Antibody variants against an acyl carrier protein

A methionine sits in a loop of our target, flanked by serines and glutamates. The target is an acyl carrier protein from Halomonadaceae, and the binder is an antibody Fv. Every structure and binding outcome here is computed, so however believable it looks, none has been measured.

Target sequence: MNEIKSILINMFEMEEDSISENKTLEELGLDSISIVELQSGLEATLGLPSESLSLMSEMTLEDIENSIERLKNDK

Starting design: VH: QVQLVQSGAEVKKPGASVKVSCKASGYDFTSYNMHWVRQAPGQGLEWMGKINPYGGITKYAQNFQDRVTMTRDTSISTAYMELSRLRSDDTAVYYCARDKGRQPALVLDYWGQGTTVTVSS VL: DIVMSQSPSSLSASVGDRVTITCKSSQSLYYKRRNINLLAWYQQKPGKSPKLLIYWGNKLESGVPDRFSGSGSGTDFTLTISSLQPEDFATYYCQQFVNNVTFGQGTKLEIK

Numbering runs sequentially along each chain. Antibody residues are always marked heavy or light, and all others belong to the target.

That methionine is Met56, and heavy Asn33, heavy Lys50 and heavy Asn52 gather around it. The light chain meets Asp31 and the helix carrying Ser32, Ile33 and Glu37. Each trial mutates the best design so far, which we call the template.

Trial 1, heavy L106N, ranks worse than the starting design. In CDR-H3, heavy Leu106 rests against Ser32. Asparagine is similar in size but polar, so it may fill that space less comfortably, though the variant cannot be placed reliably on the target.

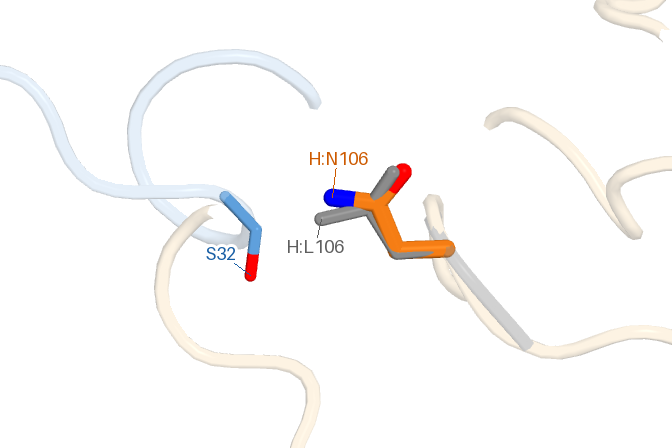
Heavy L106N is laid onto the template's pose beside target Ser32, with the old side chain gray, the new one orange and the target blue. Here and below, any dashes link polar atoms that lie close in one sampled model; some don't hold up in repeat predictions, and the text doesn't count them.

In trial 2, heavy N33P + light Y31R outperforms the template in silico. In CDR-L1, light Tyr31 lies against Asp31 and Ile33 and hydrogen bonds to Ser34 and Glu37. Arginine concentrates on Asp31, forming a salt bridge. In CDR-H1, the proline gives up the asparagine's contact with Met56. The new charge pair is a plausible benefit, but we cannot separate the mutations. Both carry forward.

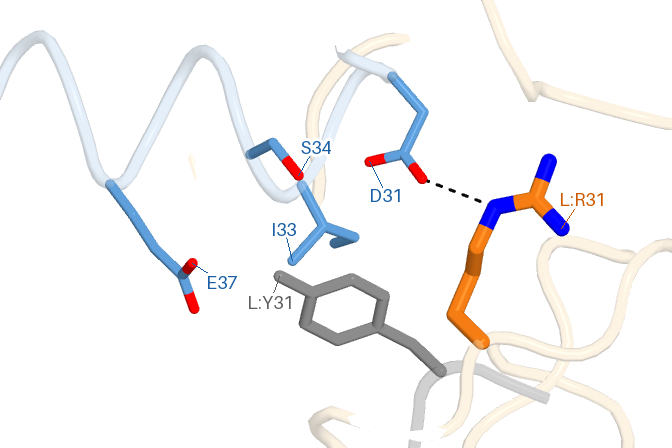
Light Y31R is shown with target Asp31, Ile33, Ser34 and Glu37.

With light R31K + light N99K in trial 3, predicted affinity decreases sharply. In the template, light Arg31 pairs with Asp31, while light Asn99 in CDR-L3 touches Glu26 and Ser57 and hydrogen bonds to the Leu30 backbone. The variant has no dependable pose. Positive charge alone seems insufficient on this acidic surface.

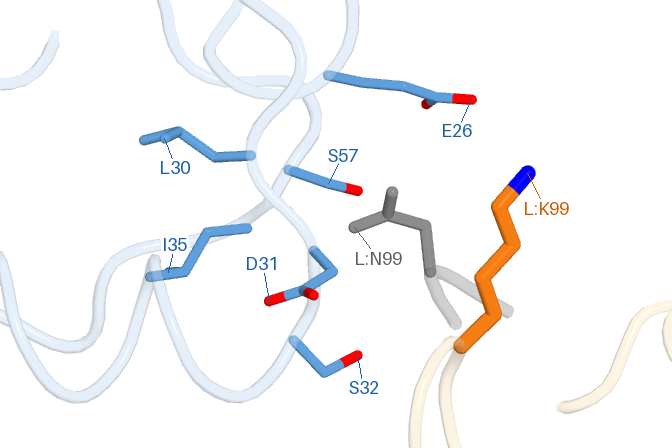
Light N99K is shown among target Glu26, Leu30, Asp31 and Ser57.

Trial 4, heavy R102Y + light R34K, ranks far worse. Heavy Arg102 in CDR-H3 lies along Val36, Gln39 and Glu51 and hydrogen bonds to Ser40, and light Arg34 in CDR-L1 forms a salt bridge with Glu37. A rigid ring and a shorter cation may fail to reproduce these contacts, but the modelled complex is too uncertain to tell.

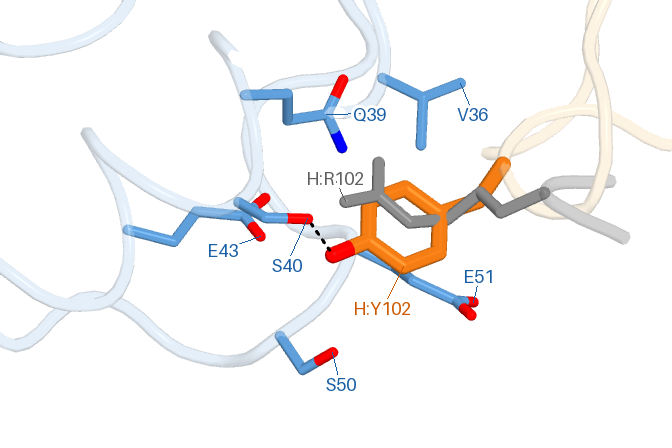
Heavy R102Y appears with target Val36, Gln39, Ser40 and Glu51.

Heavy R102Q alone, in trial 5, is predicted to bind worse. Glutamine can still hydrogen bond, but it is shorter than arginine and neutral. No trustworthy pose emerges, so we can only infer that reach, or positive charge near Glu51, matters here.

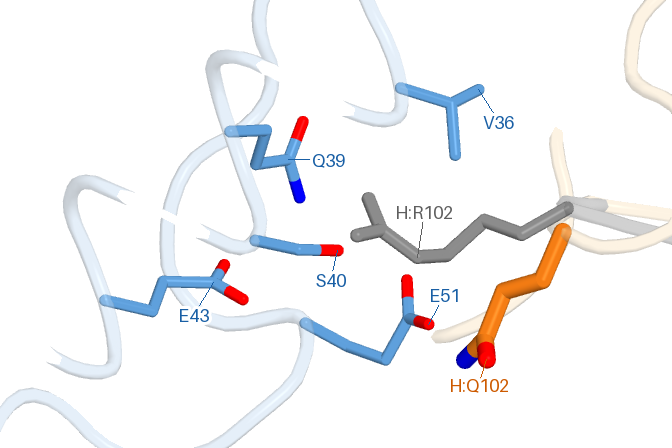
Heavy R102Q is overlaid on the template's pose near target Val36, Gln39, Ser40 and Glu51.

Trial 6, heavy R102G, also underperforms in silico. With the side chain gone, the arginine's contacts shrink to a graze of Val36, and contacts in CDR-H2 rearrange. Together with the glutamine result, this suggests that the long, charged side chain is useful, and it stays in the template.

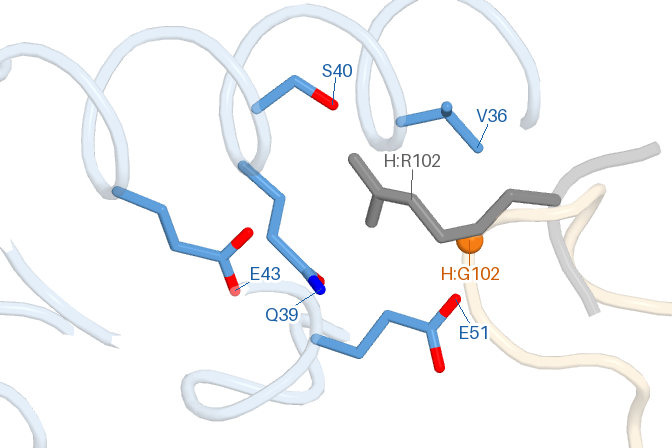
Heavy R102G is drawn beside target Val36, Gln39, Ser40 and Glu51.

In trial 7, heavy K59L + heavy A105F is predicted to bind far worse. Heavy Lys59 in CDR-H2 touches Met56, hydrogen bonds to Ser57 and pairs with Glu58, and leucine can supply neither polar interaction. Heavy Ala105 in CDR-H3 only brushes Val36, and there may be no room for phenylalanine. Without a reliable pose, either could be responsible.

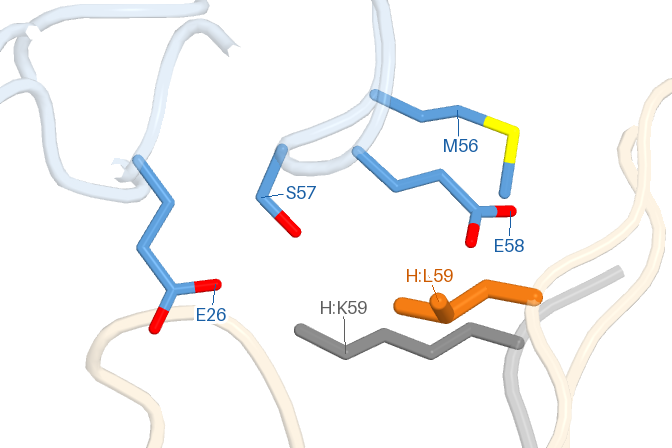
Heavy K59L is shown with target Glu26, Met56, Ser57 and Glu58.

Trial 8 brings heavy I57W + light L38R, which ranks far worse. Heavy Ile57 in CDR-H2 leans on Met56, and light Leu38 in CDR-L1 on Asp31 and Ile33. The variant's placement is unresolved, but a bulky ring might crowd the methionine, and a charge might sit poorly against Ile33.

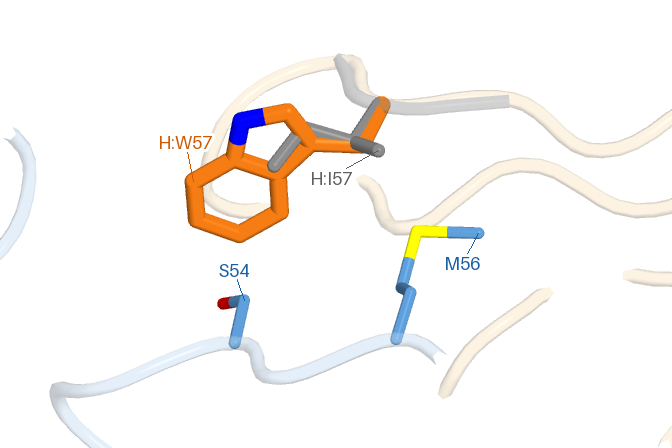
Heavy I57W is laid onto the template's pose beside target Ser54 and Met56.

With heavy Y54D in trial 9, predicted affinity increases greatly. The tyrosine in CDR-H2 rests on Ser52 and Leu71, whereas aspartate hydrogen bonds to Ser67 and forms a salt bridge with Arg70. Nearby, heavy Pro33 now meets Met56, and heavy Lys50 takes over the Glu58 salt bridge from heavy Lys59. This single mutation earns the credit, probably because it complements a basic spot on a largely acidic target. It joins the template.

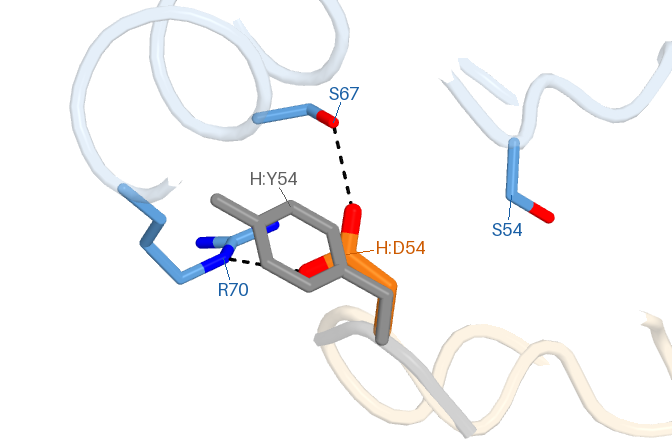
Heavy Y54D is shown near target Ser54, Ser67 and Arg70, with the old binder laid onto the new pose.

Trial 10, heavy K50N + light R33K, underperforms this new template in silico. In CDR-H2, asparagine loses the lysine's salt bridge with Glu58 and scarcely reaches Met56. In CDR-L1, lysine keeps the arginine's pairing with Glu37 but loses its contact with Phe12. Heavy Lys59 gains salt bridges with Glu26 and Glu58, apparently without making up the difference.

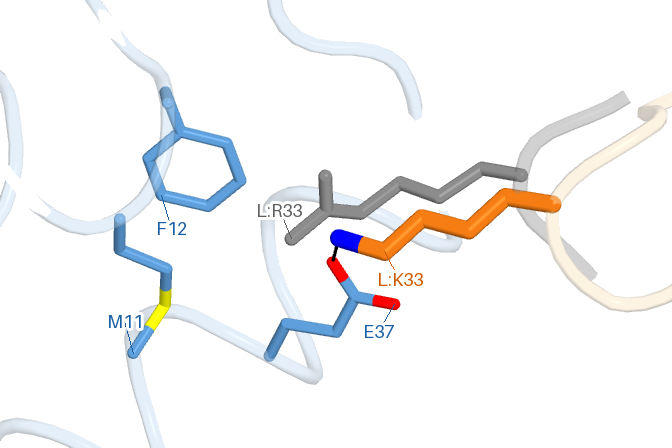
Light R33K appears with target Met11, Phe12 and Glu37.

Light I36L + light N99H, in trial 11, ranks better. In CDR-L1, leucine lets go of Ile33. In CDR-L3, histidine stays against Glu26 and trades the hydrogen bond to the Leu30 backbone for contact with Asp31. Across the interface, heavy Ser31 gains hydrogen bonds to the backbone of Glu51 and Ser52, and heavy Tyr32 bonds to Glu51. The benefit may therefore be partly indirect, and neither mutation can claim it alone. Both are kept.

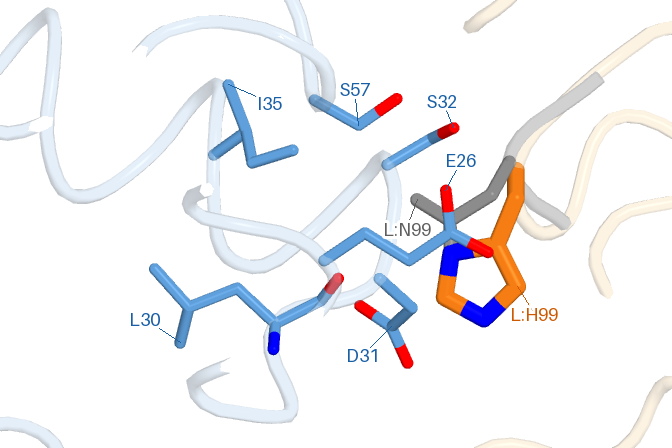
Light N99H is drawn among target Glu26, Leu30, Asp31 and Ser57.

In trial 12, heavy S31K + heavy G101F is predicted to bind far worse. Heavy Ser31 in CDR-H1 bonds to the target's backbone, and the backbone of heavy Gly101 in CDR-H3 bonds to Gln39. Neither replacement holds a stable contact, and the antibody shifts on the target. Small residues may be what allows a close approach here.

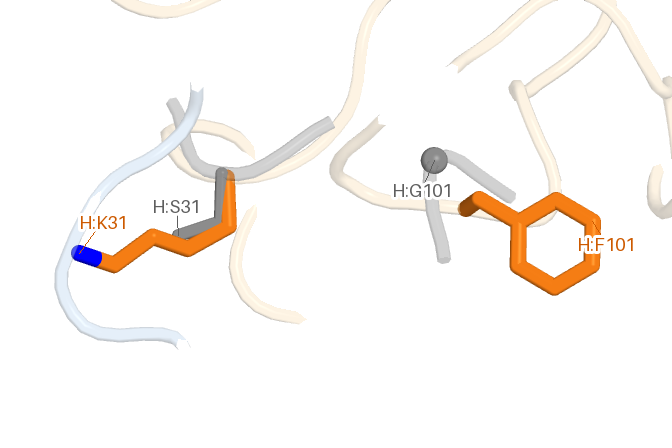
Heavy S31K + heavy G101F is shown with the old binder laid onto the new pose and no target residue close enough to draw.

Trial 13, light F97I, leaves predicted affinity essentially unchanged. Both residues hydrogen bond to Ser32 through the CDR-L3 backbone, which probably explains why the side chain can vary. The template keeps its phenylalanine.

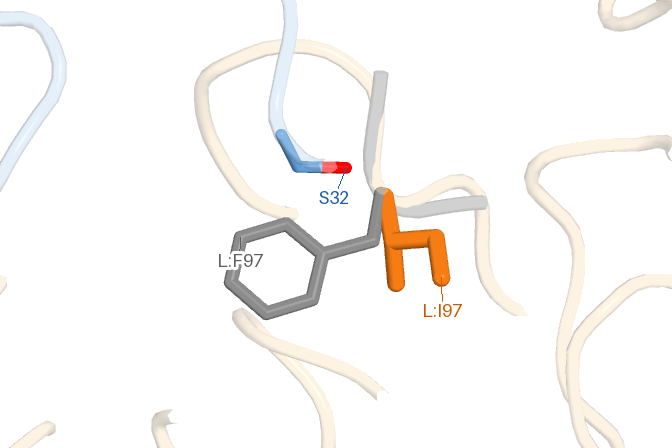
Light F97I is shown beside target Ser32.

Heavy N52Q + heavy L106T ranks far worse in trial 14. In CDR-H2, glutamine keeps the asparagine's contact with Met56 and its bond to the Ser54 backbone, but loses the bond to that serine's side chain. Heavy Leu106 spans Ser32, Ile33 and Val36, whereas threonine just skims Ser32. The CDR-H1 hydrogen bonds to Glu51 and Ser52 also disappear. Either altered bonding geometry or added polarity could contribute.

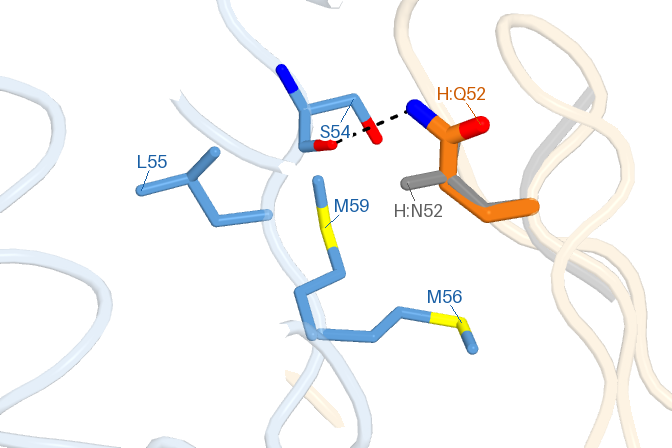
Heavy N52Q appears with target Ser54, Leu55, Met56 and Met59.

Trial 15, heavy T58N + heavy L106V, ranks about level with the template, which stays as it is. Heavy Thr58 in CDR-H2 has only a faint contact with Glu58 to lose. Valine, like threonine before it, hardly reaches Ser32, so lost packing alone does not explain the earlier results at heavy position 106. Nonpolar character may matter more than size.

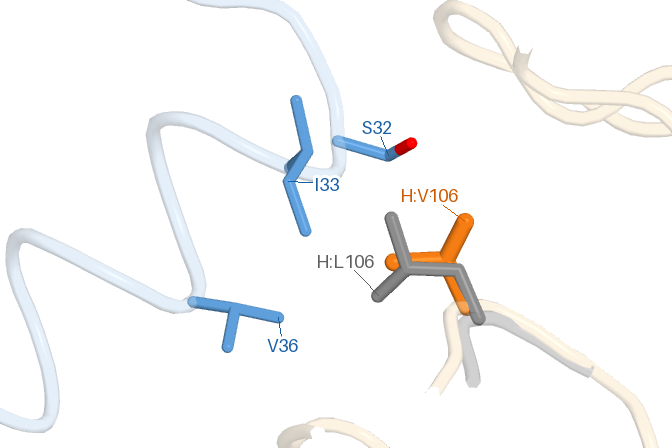
Heavy L106V is drawn with target Ser32, Ile33 and Val36.

The best design overall is the one from trial 11, carrying heavy N33P + heavy Y54D + light Y31R + light I36L + light N99H. It ranks far better than the start, and its interface is predicted with confidence.

Final design: VH: QVQLVQSGAEVKKPGASVKVSCKASGYDFTSYPMHWVRQAPGQGLEWMGKINPDGGITKYAQNFQDRVTMTRDTSISTAYMELSRLRSDDTAVYYCARDKGRQPALVLDYWGQGTTVTVSS VL: DIVMSQSPSSLSASVGDRVTITCKSSQSLYRKRRNLNLLAWYQQKPGKSPKLLIYWGNKLESGVPDRFSGSGSGTDFTLTISSLQPEDFATYYCQQFVHNVTFGQGTKLEIK

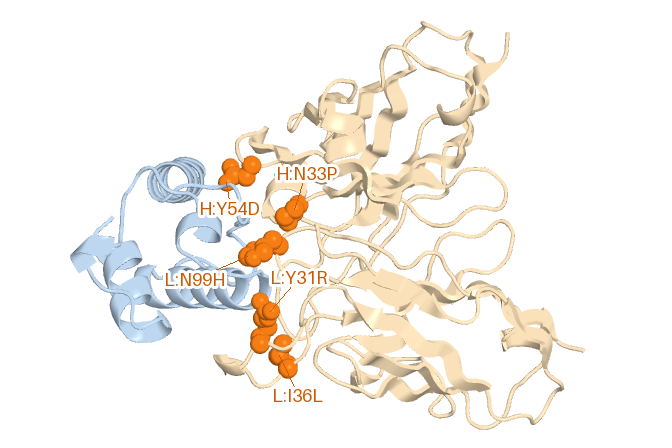
The whole final complex shows the target in pale blue and the binder in pale orange, with side chains that differ from the start as orange spheres.

So what does this target want? The predictions favor charges matched to their local partners. The clearest case is an aspartate at heavy position 54, facing Ser67 and Arg70. Elsewhere they favor basic residues: light Arg31 at Asp31, light Arg33 and light Arg34 at Glu37, and heavy Lys50 at Glu58, although these were only varied alongside other mutations.

Around Met56, the favored design packs heavy Pro33, heavy Lys50 and heavy Asn52, with short polar side chains at heavy positions 31 and 52 bonding to the target's loop. Along the helix, the predictions favor aliphatic residues at heavy position 106 and light position 38, and a CDR-L3 backbone that bonds to Ser32. They also prefer arginine at heavy position 102, near Glu51, and accommodate light His99 against Glu26 and Asp31.

They argue against a polar residue at heavy position 106 and against shortening heavy Arg102. More tentatively, since the mutations came in pairs, they discourage swapping the light chain's interface arginines for lysines, removing the charge of heavy Lys59, and adding bulk at heavy positions 31, 57, 101 and 105.